# Mutations in a minibinder against TonB

The target was the energy transducer TonB from Alteromonadales.

Target sequence: MKNVILITMLSLVLGACASSDTAQVVDEAPIKYKDLSLKDQRDLVKEYWVVEKRQEPKYPLAAAKKGLSGCVDLIVGINQDGKTSGYKVKNSYPKGVFDNHAAASLKKWKWSATEGNIDRTPVLTSIQLDFMVSGAKNAKEAKSKCGWDYKV

Starting binder sequence: QKVYIYAGARLPDDEINEEELLAQYVEVDLYDLKDGIEHERIEKNGKRRAYLKYTDKNGKIKIVYSKKPFKK

The two are predicted to dock like this:
């Protein structure tokens, strides 16, 4: 019989508002990112940053129960602190199904600057996150759209 | 209903082959789940293993390891 303490921890209501991204964009405006997100330039990211901590995404329960596999291709920024500093969905399949889980995982990644990256140059890169469930009802389309060369 | 689940990022150097992918799949019973499924890779003794962490329908935390640890 614990009390129903109203501690309104419902932060959803406090969605205060402000900007579309709500991040502190102003502080990053003077810093130019080196764009290594194009297919021909993704291999160059390792000359600037290497992964220190990586977090795999959660599989959305509803997608797993519906037998949906898919992928999200994100453009992400690595800032001077070696942290993710924003993202853009470049492509996703199925649209909207895995995007939020993919992005949530990348917010927990960390990178270390390489020895040659003395200036800690921030970069844009692209990262695809894959979501595979056995017996997926969309397996053929997912394989095609996500560029998978292997069996699921 | 039991299925095999994989979720992971693909980096340029991560060349995912079928053997490595299969070693990261983890079997889960979808009926036993309450919410999302965390798929995680851990390194132990220089070898990567995969597991799922989830909350079952009774609110208990479960950890299920992959049946075929990655051995190379």
């Amino acid at each position: 019989m614990k009390n129903v303490i109203l501690i309104t921890m419902l932060s959803l209501v406090l969605g205060a508002c402000a900007s579309s991204d709500t991040a502190q964009v102003v502080d990053e405006a003077p810093i130019k990112y080196k764009d290594l997100s194009l297919k021909d330039q993704r291999d160059l990211v390792k000359e600037y940053w290497v992964v220190e901590k990586r977090q795999e995404p959660k599989y959305p329960l509803a997608a797993a129960k519906k037998g949906l596999s898919g992928c999200v291709d994100l453009i992400v920024g690595i800032n001077q602190d070696g942290k993710t500093s924003g993202y853009k969905v470049k492509n996703s399949y199925p649209k909207g199904v895995f995007d939020n889980h993919a992005a949530a995982s990348l917010k927990k990644w960390k990178w270390s600057a390489t020895e040659g990256n003395i200036d800690r140059t921030p970069v844009l890169t692209s990262i695809q996150l894959d979501f595979m469930v056995s017996g997926a009802k969309n397996a053929k389309e997912a394989k095609s759209k996500c560029g998978w060369d292997y069996k699921v | 209903q039991k299925v095999y689940i994989y979720a992971g990022a693909r980096l340029p150097d991560d060349e995912i082959n079928e053997e490595e992918l299969l070693a990261q799949y983890v079997e889960v019973d979808l009926y036993d789940l309450k919410d999302g499924i965390e798929h995680e890779r851990i390194e132990k003794n220089g070898k990567r293993r995969a597991y799922l962490k989830y909350t079952d329908k009774n609110g208990k935390i479960k950890i299920v390891y992959s049946k075929k640890p990655f051995k190379k």

All structures and outcomes described here were predicted by a model, and binding was never measured.

## Step 1: Y6->H

With Y6->H, the binder was about as likely to bind, by the model, as the starting design. Histidine, like tyrosine, lay against target M132 and shared a backbone hydrogen bond with it, which suggested that either ring could serve here. The starting design remained the template, meaning the best design so far and the one on which the next mutation was made.

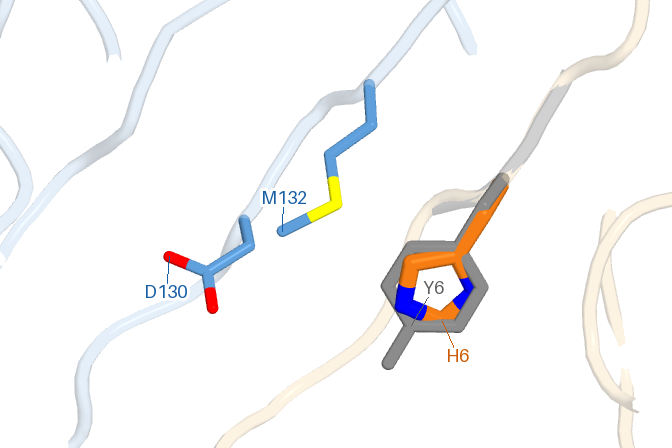
Y6->H near target D130 and M132, with the old side chain in gray, the new one in orange and target residues in blue. Each close-up shows one of several predicted models, with close polar atoms joined by dashes; the discussion ignores those that don't recur across predictions.

## Step 2: L30->W

The model judged L30->W less likely to bind, and the mutation was dropped. Both side chains rested on the helical target residues A64 and K65, while elsewhere binder Y25 moved from target M132 to S134. The bulky indole may have shifted the binder slightly, although the local contacts did not explain the loss.

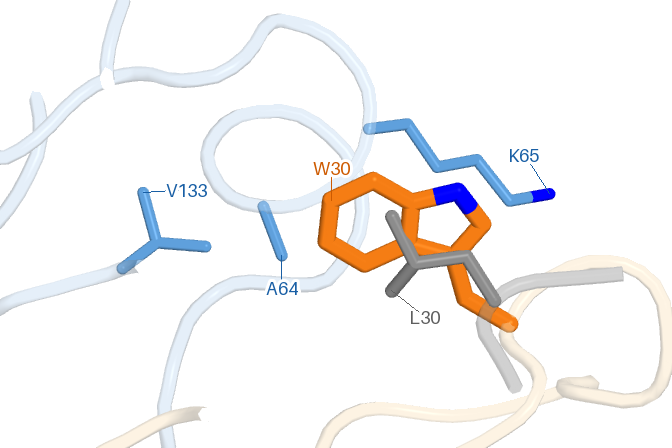
L30->W with target A64, K65 and V133.

## Step 3: E18->D

E18->D left the predicted likelihood of binding about the same, so the template was unchanged. From the binder's helix, glutamate reached target Y150 and K151, whereas the shorter aspartate reached only Y150. The contact with the lysine therefore seemed to contribute little.

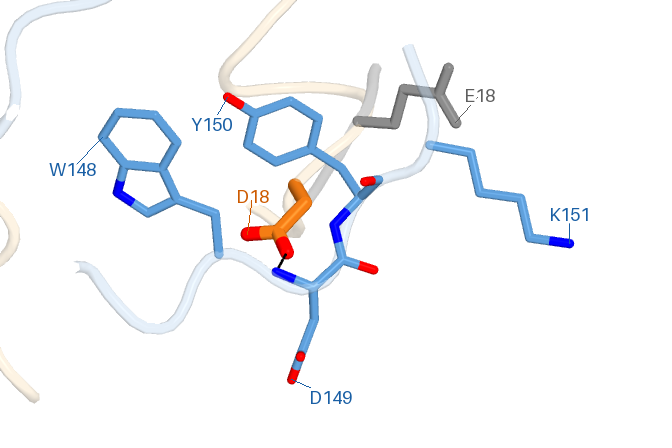
E18->D beside target W148, D149, Y150 and K151.

## Step 4: G8->L

Binding became less likely in the model after G8->L, and glycine was retained. This position in the binder's first strand kept its backbone hydrogen bond with target D130, but leucine added no packing of its own. Binder Y6 gained a hydrogen bond to target Y150, while binder L21 and R41 lost their packing against target M132 and E56, respectively. Making room for a side chain here apparently disturbed other parts of the interface.

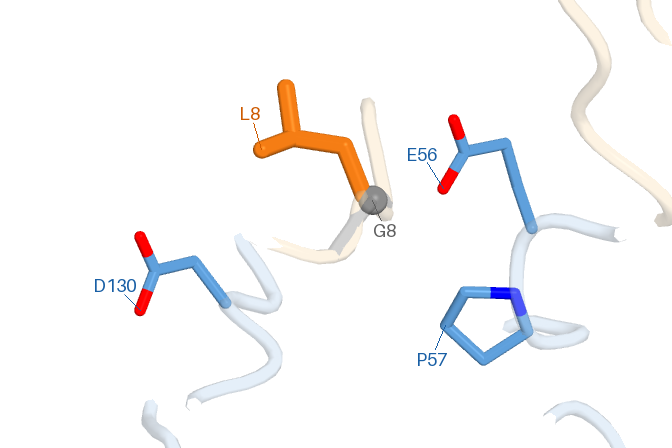
G8->L with target E56, P57 and D130.

## Step 5: I5->V

The I5->V variant was predicted to be about as likely to bind as the template and was not carried forward. Isoleucine, in the first strand, touched target Y59 and V133, and valine kept only V133. A smaller β-branched side chain, also well suited to a strand, appeared to be enough.

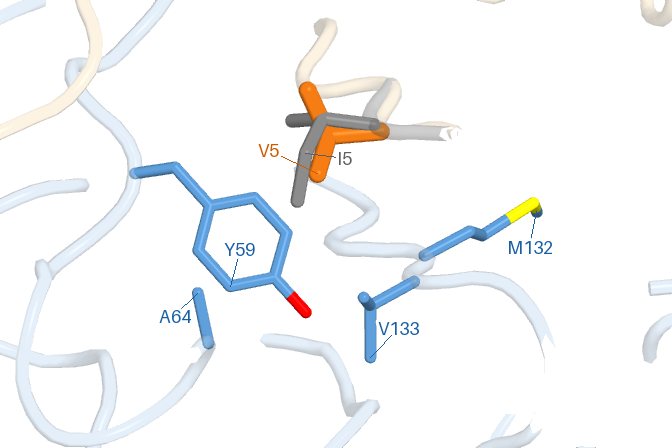
I5->V among target Y59, A64, M132 and V133.

## Step 6: P12->L

P12->L made the binder more likely to bind, by the model, and the variant became the template. The loop proline had rested against target R42, whereas leucine only grazed target R42, V45, T125 and S126. Nearby, binder R10 gained packing against target Q128. Since leucine itself made so little contact, the benefit may have come from releasing proline's backbone constraint just beyond the first strand.

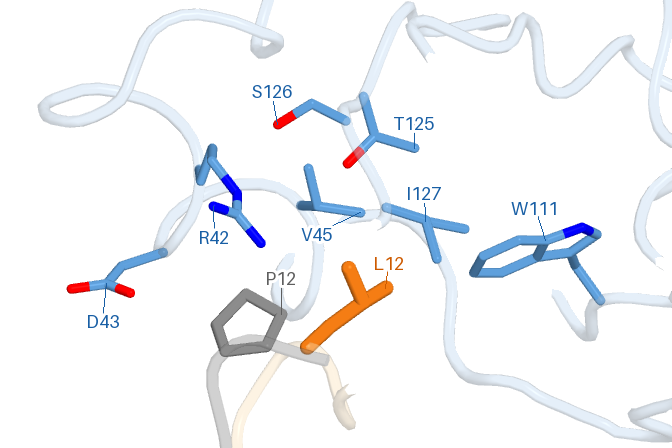
P12->L with surrounding target residues, including R42, V45, T125 and S126.

## Step 7: R10->L

By the model, R10->L was far less likely to bind than the new template, and it was discarded. Arginine had formed a salt bridge with target D130, besides packing against target Q128 and pairing with its backbone. Leucine instead made a backbone hydrogen bond to D130 and lay against target D130, M132, W148 and Y150. Other contacts rearranged too, and binder A9 and L33 lost their backbone hydrogen bonds to target E56 and K65, respectively. The added hydrophobic contact seemed a poor substitute for the charge pair and the original strand pairing.

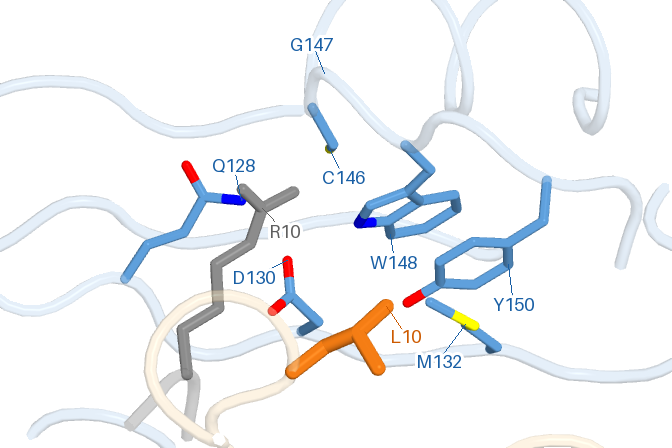
R10->L among target residues including Q128, D130, M132, W148 and Y150.

## Step 8: L30->T

L30->T made predicted binding far less likely and was not kept. In this template the loop leucine leaned on target K65, but threonine scarcely reached A64 or K65, and binder I37 also lost contact with target L61. Taken with the tryptophan variant, this suggested a need for a medium-sized nonpolar side chain, with threonine too short or polar and tryptophan too large.

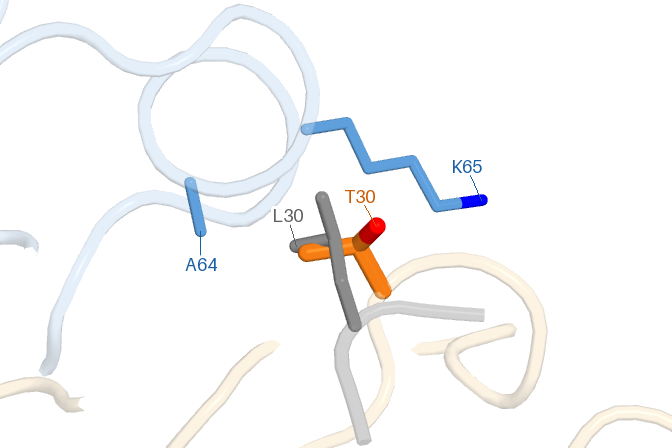
L30->T beside target A64 and K65.

## Step 9: R41->I

The binder carrying R41->I was far less likely to bind in the model, so arginine stayed. From the third strand, it had lain against target E56 and formed a salt bridge with it. Isoleucine, short and uncharged, hardly touched that glutamate, and the loss of both reach and complementary charge probably accounted for the result.

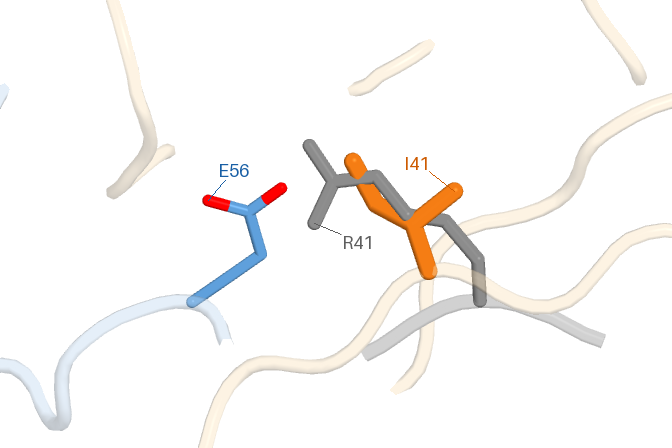
R41->I with target E56.

## Step 10: I16->L

I16->L lowered the modelled likelihood of binding and was set aside. The loop isoleucine only brushed target Y150, and leucine made similarly faint contact with target D149 and Y150. These marginal contacts explained little. Binder R10 did lose its packing against target Q128, so the altered branching may have acted indirectly through the shape of the loop.

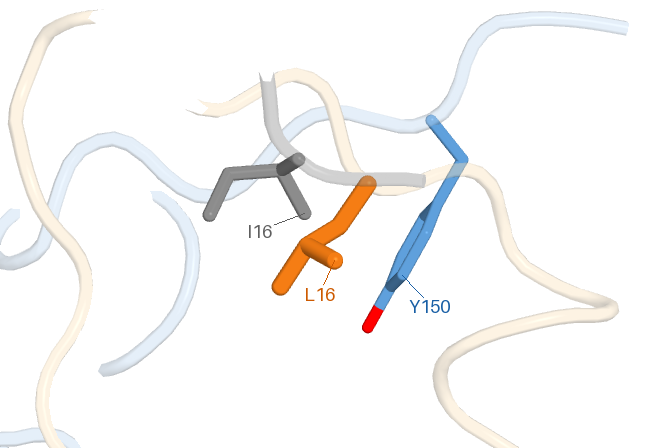
I16->L near target Y150.

## Step 11: I37->V

The model rated I37->V less likely to bind, and the template kept isoleucine. Both residues paired with the backbone of target Y59, but only isoleucine also packed against target Y59 and L61. The same shortening had been tolerated at binder position 5, but in this loop the extra carbon seemed necessary to reach the hydrophobic surface.

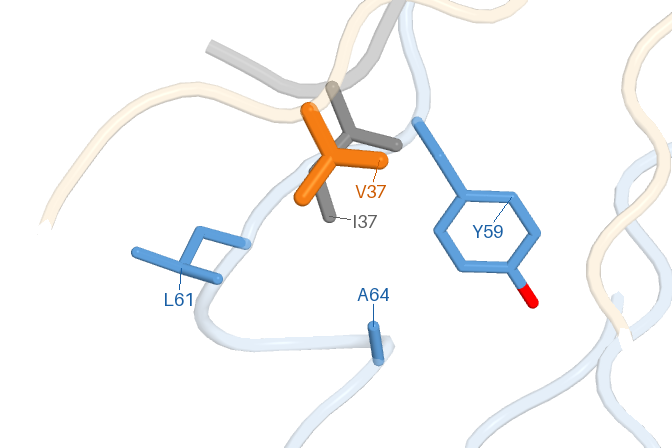
I37->V with target Y59, L61 and A64.

## Step 12: G8->I

After G8->I, binding was far less likely by the model, and the mutation was rejected. Glycine had paired with the backbone of target D130, but the variant could not be placed reliably on the target, leaving no new contacts to interpret. Together with the leucine result, this pointed to a cramped site, where branching close to the backbone may have been especially hard to accommodate.

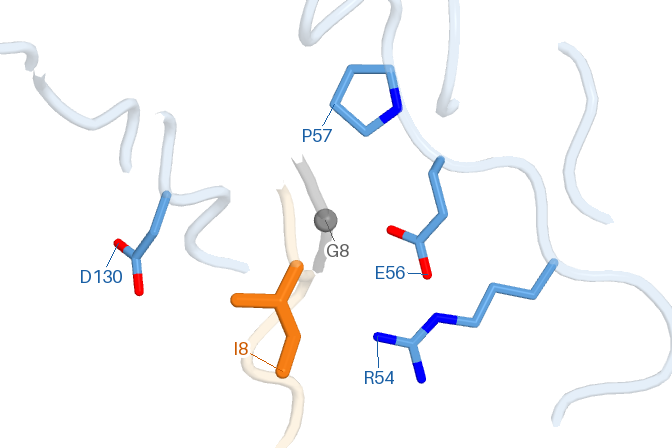
G8->I with target R54, E56, P57 and D130.

## Step 13: G36->D

G36->D yielded a design that was far more likely to bind, according to the model, and it joined P12->L in the template. The loop glycine had made no consistent contact with the target. Aspartate packed against target K58 and H101 and formed hydrogen bonds to H101 and the backbone of target L61. A carboxylate is a good acceptor for backbone amides and histidine, and these bonds plausibly anchored the loop, outweighing the loss of the salt bridge between binder E38 and target K58.

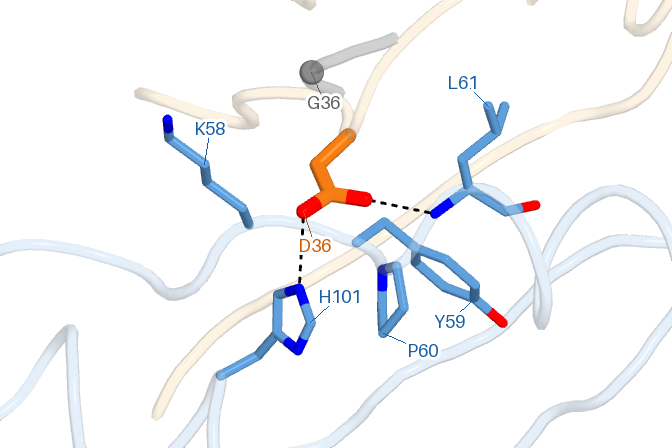
G36->D among target K58, Y59, P60, L61 and H101.

## Step 14: D14->H

D14->H made no appreciable difference to the predicted chance of binding, and the template stood. Binder D14 had formed a salt bridge with target R54 in the starting design, but by this step neither aspartate nor histidine held a lasting target contact. That detachment probably explained the tolerance of this loop position.

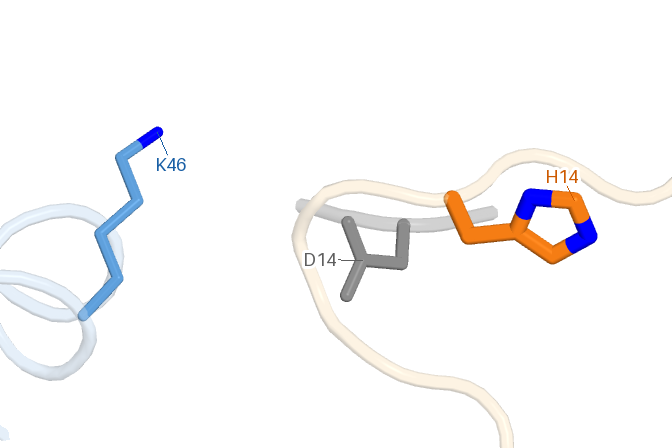
D14->H with target K46.

## Step 15: Y25->F

With Y25->F, the design was more likely to bind by the model, and the mutation was added to the template. Tyrosine and phenylalanine both rested on target M132 from a binder loop. Removing the hydroxyl may have suited the nonpolar surroundings of the methionine, but the contacts themselves showed no reason for the gain.

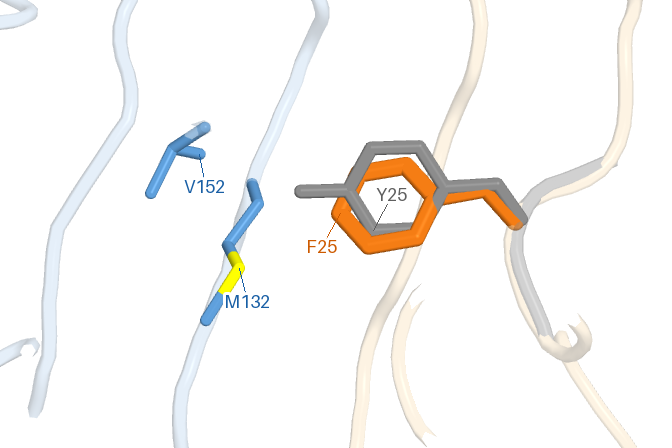
Y25->F beside target M132 and V152.

## Step 16: L33->D

Predicted binding was far less likely with L33->D, which was not retained. Leucine had packed against target L61 and made a backbone hydrogen bond to target K65. Aspartate still touched L61 but lost that bond. Binder I37 also lost its packing against target Y59, although binder E38 regained its salt bridge with target K58. Placing a charge against a hydrophobic side chain was probably costly, unlike at binder position 36, where aspartate had found hydrogen-bonding partners.

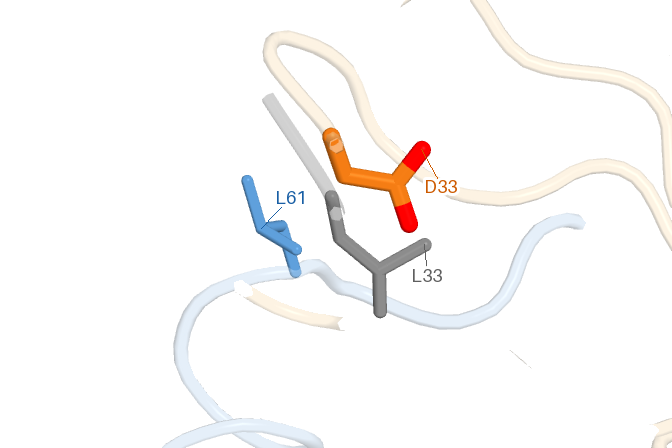
L33->D next to target L61.

## Step 17: A7->G

A7->G left the binder less likely to bind in the model, so alanine was kept. Its methyl group had fitted against target P57 and F131, whereas glycine only skimmed target E56, P57 and D130. The mutation presumably removed a small but useful hydrophobic contact and may also have loosened the first strand.

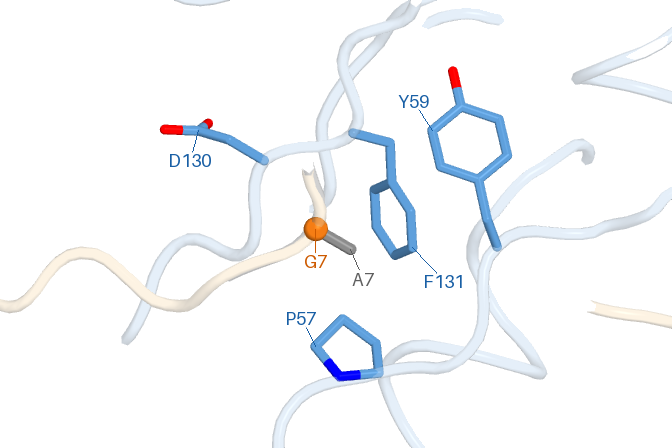
A7->G among target P57, Y59, D130 and F131.

## Step 18: D36->G

The reversion D36->G was less likely to bind than the template, by the model, and aspartate remained. Glycine gave up the packing against target K58 and H101 and the hydrogen bonds to target L61 and H101, and binder L11 lost contact with target W109. Binder R10, F25 and I37 gained contacts with target Y150, V152 and L61, respectively. These may have softened the loss, but the result again supported aspartate as an anchor for the loop.

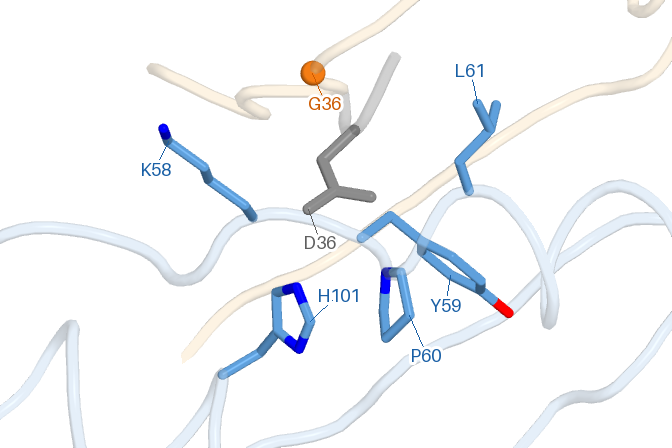
D36->G with target K58, Y59, P60, L61 and H101.

## The final design and the target's preferences

The best design carried P12->L, G36->D and Y25->F. By the model, it was far more likely to bind than the starting design, and its interface was predicted with confidence.

Final binder sequence: QKVYIYAGARLLDDEINEEELLAQFVEVDLYDLKDDIEHERIEKNGKRRAYLKYTDKNGKIKIVYSKKPFKK

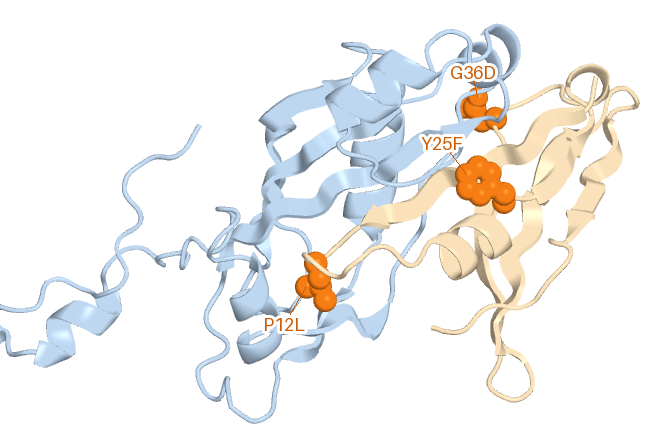
The whole final complex, with the target in pale blue, the binder in pale orange and the side chains from P12->L, Y25->F and G36->D as orange spheres.

The predictions favored a binder that paired a strand with the target, here through backbone hydrogen bonds from binder Y4, Y6, G8 and R10 to target S134, M132, D130 and Q128, respectively. Along that strand, they preferred alanine at position 7 against target P57 and F131, glycine at position 8, and arginine at position 10 opposite target D130. Arginine was also preferred at binder position 41, beside target E56, although the final design kept only the packing there and not the salt bridge.

The binder's loops engaged target K58 through K65. Here the model favored leucine at positions 30 and 33, isoleucine at 37, and aspartate at 36 to accept hydrogen bonds from target H101 and the L61 backbone. Elsewhere in the binder it preferred phenylalanine at 25, against target M132, along with leucine at 12 and isoleucine at 16, all for less evident reasons. Binder positions 5, 6, 14 and 18 each tolerated the one substitution tried.

The predictions argued against bulk at binder position 8, aliphatic replacements for the arginines facing acidic target residues, and a negative charge at 33. They also disfavored trimming the side chains at 7, 36 or 37, and replacing the leucine at 30 with either a large aromatic or a short polar residue.